# A nanobody against a P-loop NTPase domain

The binder covered a surface made of two helices, a strand edge and the loop leading into that strand, where hydrophobic patches lay beside arginines and small polar residues. The target was a P-loop NTPase domain-containing protein from the Rhizobium/Agrobacterium group, and the binder was a 124-residue nanobody.

Target sequence: MTPLIIAFLGISGVGKSTFLRDSARTMSFQHLTAGYLIGQARDAEIAHDYLRLQNISDNQDLLVKGFQIRRDAGAACVVLDGHAVIDGASGLEMIDVDIFRRLGVNAVAHLEADPQQIFANREGDGSRARPVRSADELREHQNLSLARSMAIAREMTIPFARLQAGETEAFALVVQNIADSNDQLCGRR

Starting binder: QVQLQESGGGLVQAGGSLRLSCATSTHISSFQMAAWFRQAPGKEREFVAVLEVLTDSTDYANSVKNRFTISRDNAKNTVYLQMNSLKPEDTAVYYCAASLVWRPDYSKPYFHNWGQGTQVTVSS

The two are predicted to dock like this:
């Protein structure tokens, strides 16, 4: 059986970590973030080849390497916590579909929240160096993230689901629906 | 638990029109797909029409193309099936269905929410 590997997407501040922590109370899955995986791969490269510090791979290559290192071979379900768009200093950057193919992603879920709540979440973390965005700008960024996430799923011909903050029961149903049709073990407890 | 409730079925003469409604107990935007299926006596349930909620993209069974139209009204939390140029072979129980999951292949019923059905009878 092929494991279920879900790209769990949403803009920064939407509450993905809280959502997945709450989901884990009733679901079984390995939760991995892009930042964690990149960090693991970077540490592994340093440990194996000192001179390779001068030739560090780009973040996409590091992400794929980190996943290979940290993917729990016994997990029937993996949730990859990441982004379809990144809000950089020079504007929004759309994430290439190829990274999701290389990770073996076979389902996409997009988390949404009230833009005012996203604004409040981001405002409460003043220690991070990131662009200041209004609630209206965050609404537009979230709409683009949703559209990009759906486009990725369509291009890869894989299932897609849309979730609101707090809808952890709906996420469980989504995972069960996908697992049942694909004869996968993900979502079982 | 989401509930789907069909209405608008009845008896109609061949060549006539009928509009089915499917009221949902939650916002339509919670679903990725809404669909109509039908089942005639002695036959298996068959696909009629589907709507992708995010894009409003639609698709139809060949037997109903250009005669039937699926649509939605978000304010009323309702999905519609407009049926024109009805034929006796359109006689069936019509079922509304919805899914939280978008999928690229509509040929199999991956839907996890179903209505109880409404009878449409087309007399010659």
């Amino acid at each position: 059986m092929t494991p279920l590997i879900i790209a769990f997407l949403g803009i920064s501040g939407v509450g993905k970590s809280t959502f997945l922590r709450d989901s884990a109370r009733t679901m079984s899955f390995q939760h991995l973030t892009a930042g964690y995986l990149i960090g693991q791969a970077r540490d592994a490269e340093i440990a194996h080849d000192y001179l390779r510090l001068q030739n560090i791979s780009d973040n996409q290559d590091l992400l794929v390497k980190g996943f290979q290192i940290r993917r729990d071979a016994g997990a029937a379900c993996v949730v990859l916590d990441g982004h379809a768009v990144i809000d950089g200093a020079s504007g929004l950057e759309m994430i290439d579909v190829d990274i999701f193919r290389r990770l073996g992603v076979n389902a996409v879920a997009h988390l949404e929240a009230d833009p005012q709540q996203i604004f409040a979440n981001r405002e409460g973390d003043g220690s991070r160096a990131r662009p200041v965005r209004s609630a209206d700008e965050l609404r537009e960024h979230q709409n683009l993230s949703l559209a990009r996430s759906m486009a990725i799923a369509r291009e890869m011909t894989i299932p897609f689901a849309r979730l609101q903050a707090g809808e952890t029961e709906a996420f469980a149903l989504v995972v069960q629906n996908i697992a049942d049709s694909n004869d996968q073990l993900c979502g079982r407890r | 638990q989401v509930q789907l409730q069909e209405s608008g079925g009845g008896l109609v003469q061949a060549g006539g029109s009928l509009r089915l409604s499917c009221a949902t107990s939650t916002h339509i935007s919670s679903f990725q797909m809404a669909a109509w299926f039908r089942q005639a006596p002695g036959k298996e349930r068959e696909f009629v029409a589907v709507l992708e909620v995010l894009t409003d993209s639609t698709d139809y069974a060949n037997s109903v193309k250009n005669r039937f139209t699926i649509s939605r009204d978000n304010a009323k939390n309702t999905v519609y099936l407009q049926m024109n140029s009805l034929k006796p072979e359109d006689t069936a129980v019509y079922y509304c269905a919805a899914s939280l999951v978008w999928r690229p292949d509509y040929s199999k019923p991956y839907f996890h929410n179903w209505g109880q059905g409404t009878q449409v009878t087309v007399s010659s």

All structures and outcomes here were computed, and none was measured. Numbering runs sequentially along each chain, without an antibody scheme. Each mutant was made from the working design, the best so far, and compared with it.

## CDR3 and CDR2 against the helices

The first edit, L100->D, replaced a binder CDR3 leucine that rested on target V174. As a result, much of the predicted affinity was lost. The aspartate only grazed target A161 and V174, probably because a short, charged side chain suits this hydrophobic spot poorly.

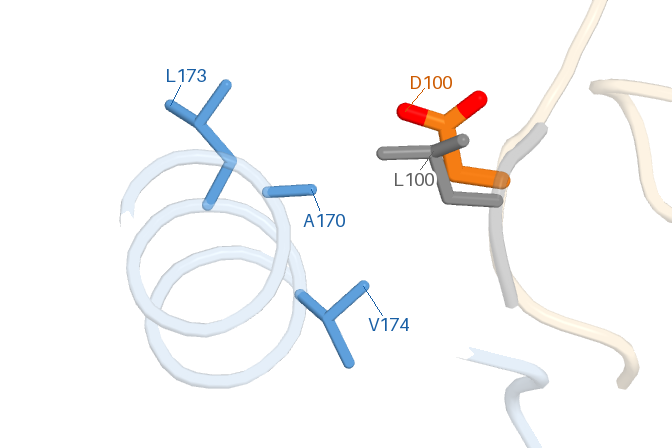
L100->D near target A170, L173 and V174, with the old side chain gray, the new one orange and target residues blue. Here and below, any dashes link polar atoms that lie close in one sampled model; the text follows the consensus of the predictions, so the two can differ.

The next mutant paired E52->D with P104->T. In CDR2, E52 had formed a salt bridge with target R154, while P104 in CDR3 lay against target T157. The mutant was predicted to perform far worse than the working design, and no reliable bound arrangement emerged. A shorter acid might fail to reach R154, and losing proline might loosen the loop, but these effects could not be separated.

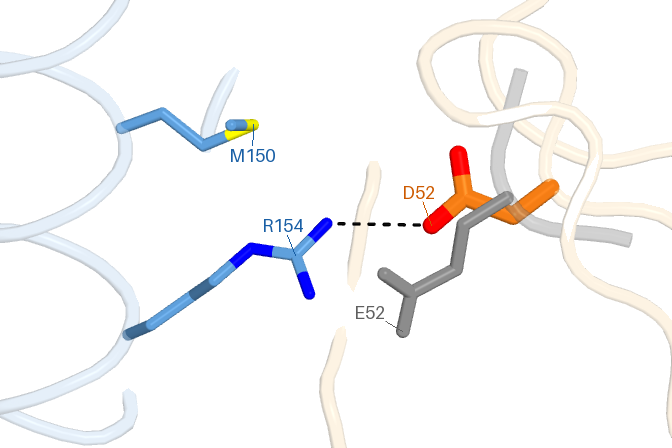
E52->D beside target M150 and R154.

E52->M, R103->Y and P104->S changed the same positions plus binder R103, which had hydrogen-bonded to target N177 and S181. The computed call was far worse. The binder could not be placed with confidence. Methionine cannot form a salt bridge, though no single edit could be blamed.

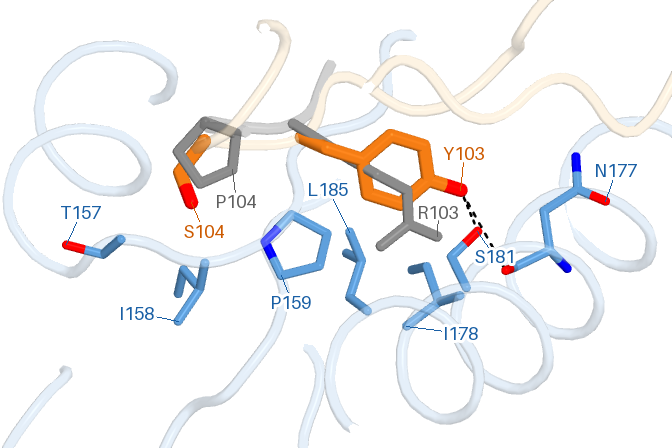
R103->Y and P104->S near target T157, P159, N177 and S181.

L100->Y and P104->T altered the binder residues lying on target V174 and T157. Together they were expected to lower affinity sharply. Both new side chains kept those contacts, but binder R103 lost its hydrogen bonds to S181 and the N177 backbone. The pair may have shifted CDR3 enough to disturb its neighbors.

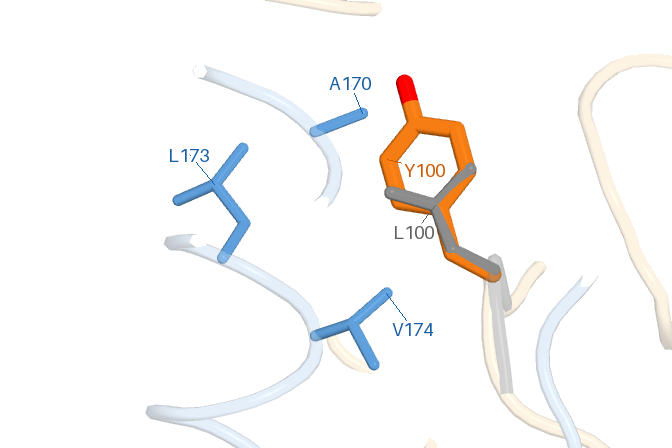
L100->Y beside target A170, L173 and V174.

## The strand edge and its flanks

Q32->Y, V101->F and H112->Y came together. Q32 in CDR1 had lain against target F160 and R162. V101 sat among target P159, V174, N177 and I178, and H112 hydrogen-bonded to N177. With these edits, predicted affinity fell steeply. No dependable complex was modelled, so crowding by the larger rings remained only a possible explanation.

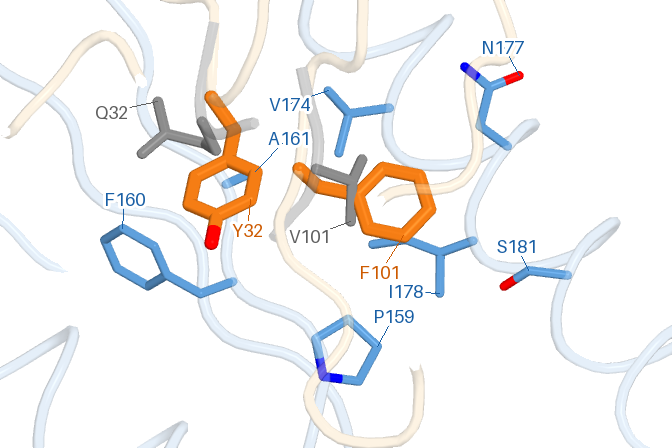
V101->F and Q32->Y near target P159, F160, V174 and I178.

T55->E changed a CDR2 threonine that only brushed target R154. This mutant was predicted to perform on par with the working design, which was kept. The glutamate formed a salt bridge with R154. E52 already paired with that arginine, so more charge may have added little beyond the cost of shedding water.

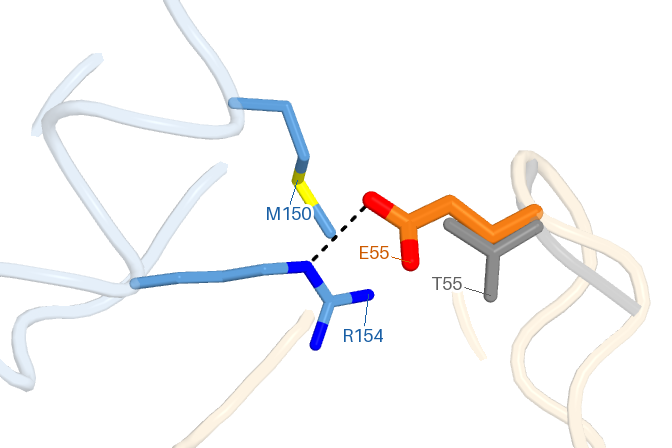
T55->E beside target M150 and R154.

Y110->F and H112->G edited the far end of CDR3. Y110 had rested on target S181 and hydrogen-bonded through its backbone to N177, which H112 also bonded. The computed call was no real difference, and neither edit was kept. F110 preserved the tyrosine's contacts, while G112 hardly reached N177. The tyrosine hydroxyl and the histidine's hydrogen bond therefore seemed dispensable here.

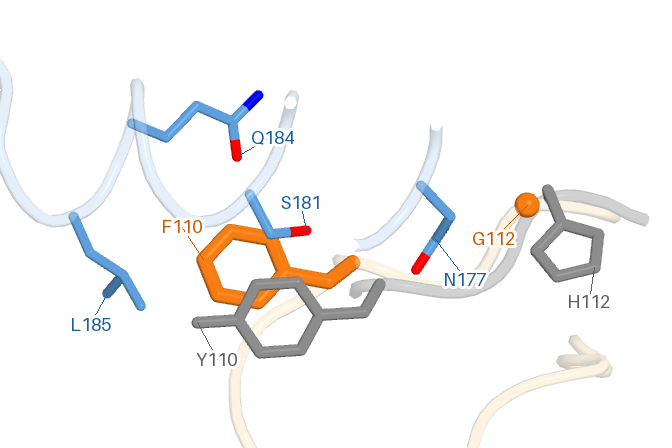
Y110->F and H112->G near target N177, S181 and Q184.

T55->I, W102->F and H112->T changed the light contact with target R154, the histidine at N177 and a central tryptophan. W102 had covered target M150, R154 and F160, with a backbone-to-backbone hydrogen bond to F160. The set was expected to lower affinity. F102 kept that bond and the R154 contact but no longer packed against M150 or F160. I55 still only brushed R154, T112 lay against target L173 and N177, and binder P104 reached target I158. The smaller ring was a plausible cause, though it was not tested alone.

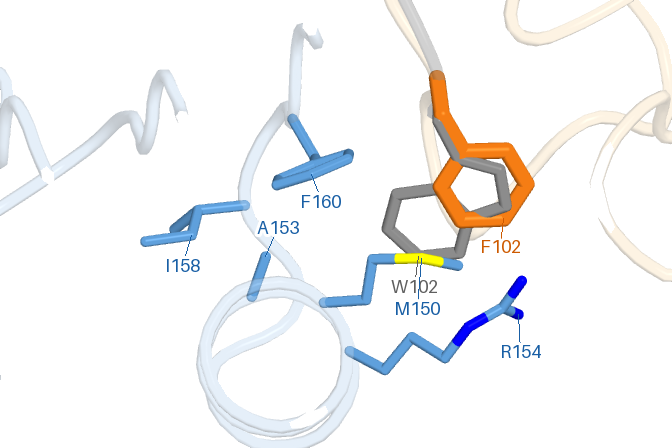
W102->F among target M150, A153, R154 and F160.

## The pocket beside P159 and neighboring contacts

E52->I, V101->Y and Y110->S replaced the acid paired with target R154, the valine in the pocket between P159 and I178, and the tyrosine on S181. As a result, predicted affinity was lost. Y101 kept the pocket contacts and added target A161, but I52 only skimmed M150 and R154, and S110 made no lasting contact. Binder R103 also lost its hydrogen bonds to N177. New packing, including binder L54 on F160 and L100 on L173, apparently did not offset the polar losses.

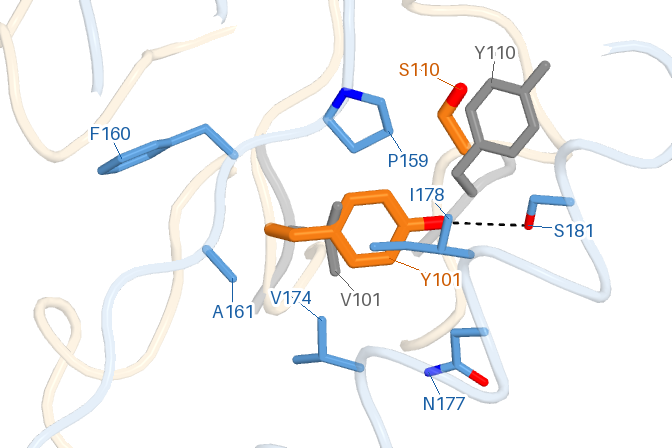
V101->Y and Y110->S near target P159, A161, N177 and S181.

E52->D, L100->W and V101->S changed the R154 salt bridge, the leucine on target V174 and the pocket valine. The mutant was predicted to perform far worse than the working design. Its position on the target was uncertain. A shorter acid, a bulkier ring and a polar group in a largely hydrophobic pocket could each have contributed.

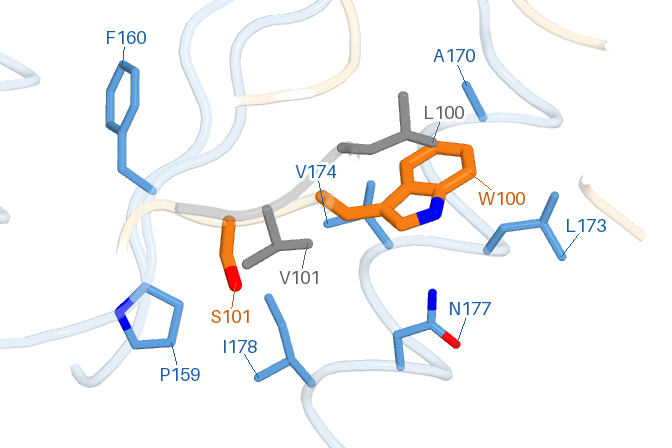
L100->W and V101->S near target P159, L173, V174 and I178.

R103->N alone replaced the arginine that hydrogen-bonded to target N177 and S181. The computed call was worse. The asparagine made only glancing contact with target P159. Binder W102 lost its packing on M150, although L100 gained L173. Asparagine was probably too short to reach the helix.

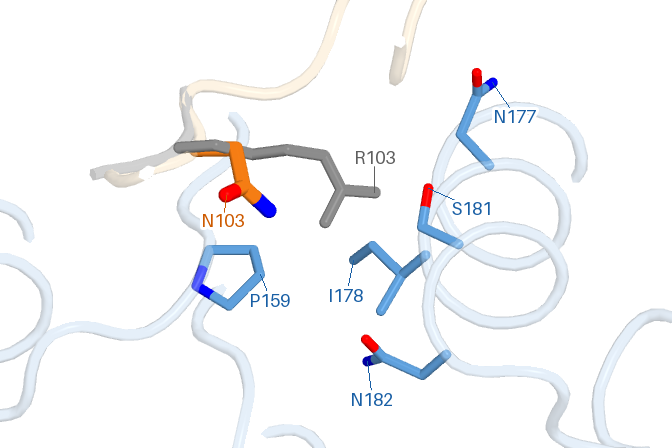
R103->N near target P159, N177 and S181.

P104->M replaced the proline on target T157. It was expected to leave affinity about intact and was not carried forward. The methionine lay against target R154 instead, and binder L54 gained contact with R162. Proline thus did not appear essential, at least when another nonpolar side chain took its place.

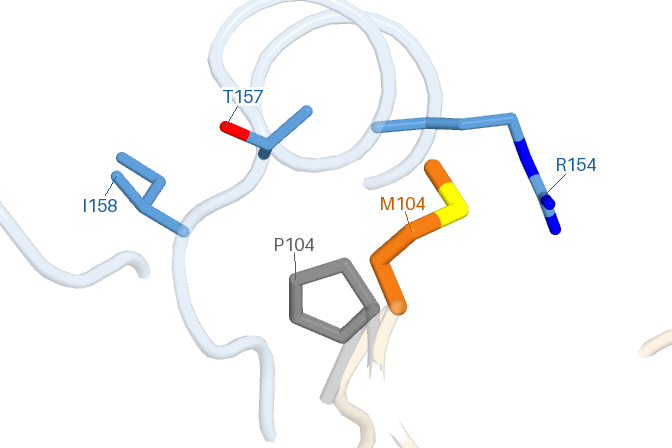
P104->M beside target R154, T157 and I158.

T55->E returned alongside S57->I and V101->I. T55 had brushed target R154, S57 had no persistent contact, and V101 occupied the pocket. With these edits, predicted affinity was gained, and the mutant became the working design. E55 formed its salt bridge with R154, I57 grazed that arginine, and I101 kept the valine's partners. Binder R103 lost its bond to the N177 backbone. Since T55->E alone had made no difference, a snugger fit by isoleucine in the pocket was plausible, but I57 or the combination could also have been responsible.

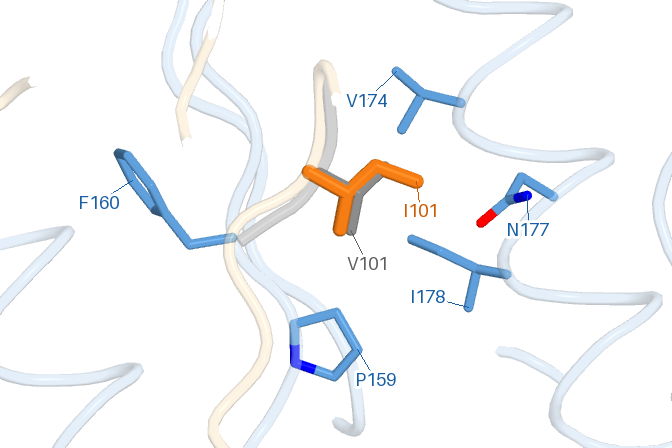
V101->I among target P159, V174, N177 and I178.

## CDR1 at the strand and CDR3 at S181

Q32->E changed a glutamine that, in the new working design, only lightly touched target F160, A161 and R162. The mutant was predicted to perform better and was carried forward. E32 packed against these residues, formed a salt bridge with R162 and hydrogen-bonded to its backbone. The backbones of binder S29 and F31 also bonded to R162, and L54 packed against it. Adding negative charge with almost no change in size likely drew CDR1 onto the strand.

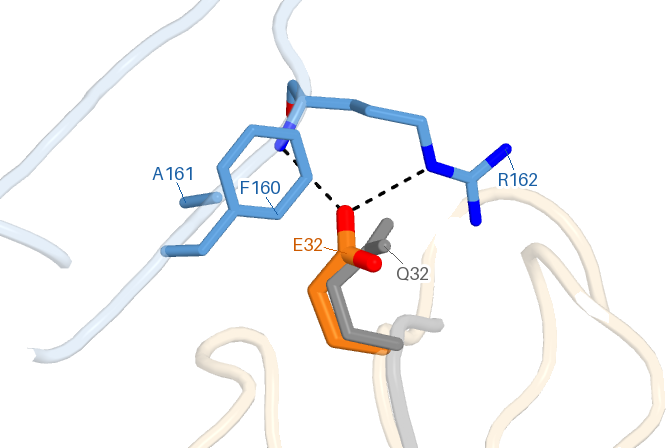
Q32->E beside target F160, A161 and R162.

R103->Y and Y110->N replaced the arginine bonded to target N177 and S181 and the tyrosine resting on S181. The computed call was better, and both edits joined the working design. Y103 lay against target P159 and S181 and hydrogen-bonded to S181. N110 scarcely touched that serine, but the backbone of binder P109 now bonded to it. Tyrosine at 103 probably offered the reach that asparagine lacked, plus a ring for packing. Credit could not be divided, and R103->Y had fared very poorly alongside E52->M and P104->S.

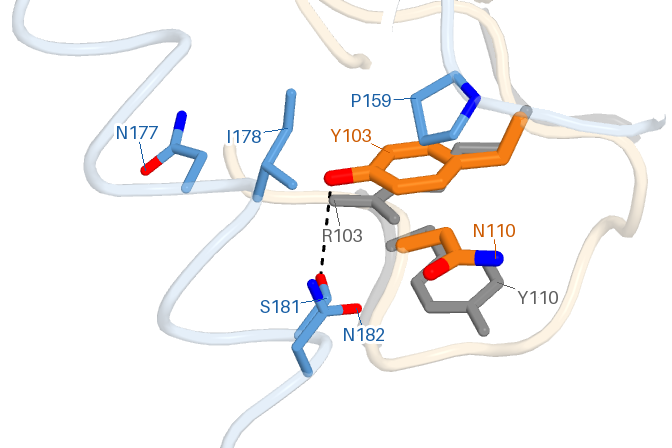
R103->Y and Y110->N near target P159, N177 and S181.

S29->Y and E32->Y changed a CDR1 serine that by then only brushed target R162 and the glutamate paired with it. The edits were expected to lower affinity greatly, and the working design stood. Y29 found no stable contact, while Y32 lay against target M150 and F160 and gave up the bonds to R162. Binder L54 lost target L146 and F160, and L100 lost L173. Removing the charge pair probably mattered, and the added bulk may have displaced neighboring loops.

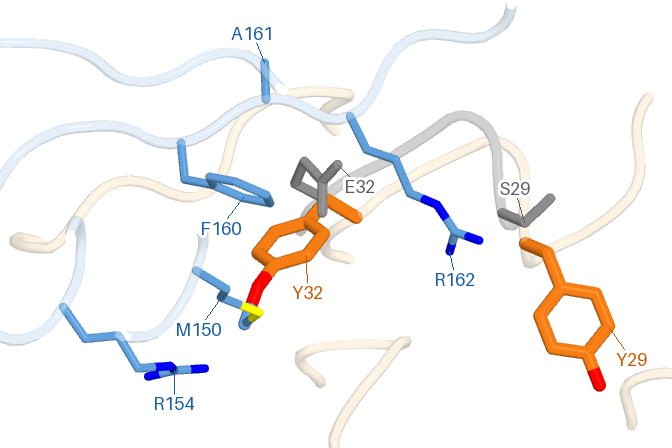
E32->Y and S29->Y near target M150, F160 and R162.

## What this surface favors

The best design carried Q32->E, T55->E, S57->I, V101->I, R103->Y and Y110->N. It was predicted to bind far better than the start, with a confidently modelled interface.

Final binder: QVQLQESGGGLVQAGGSLRLSCATSTHISSFEMAAWFRQAPGKEREFVAVLEVLEDITDYANSVKNRFTISRDNAKNTVYLQMNSLKPEDTAVYYCAASLIWYPDYSKPNFHNWGQGTQVTVSS

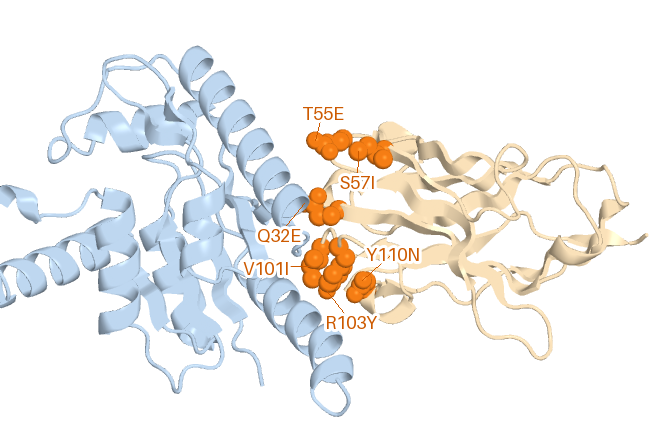
The whole final complex, with the target pale blue, the binder pale orange and side chains that differ from the start as orange spheres.

The predictions favored glutamates facing the target's arginines: binder E32 at R162 and E52 at R154. The evidence was clearest for E32. Every mutant that replaced E52 fared worse, though always with other edits, and E55 brought no gain alone.

Between these charges, the models favored hydrophobic side chains of fitting size: binder L54 on target L146 and M150, L100 on L173 and V174, and I101 in the pocket beside P159. W102 covered M150 and F160 while its backbone paired with the strand. Position 103 appeared to need a long side chain able to hydrogen-bond to target S181, with tyrosine there and asparagine at 110 the favored combination. Positions 104, 110 and 112 tolerated some substitutions.

The predictions argued most directly against aspartate at 100 and asparagine at 103. With less certainty, because the edits came in groups, they also disfavored tyrosine at 32, aromatic rings at 100 or 101, serine at 101, a smaller ring at 102 and small polar residues at 104.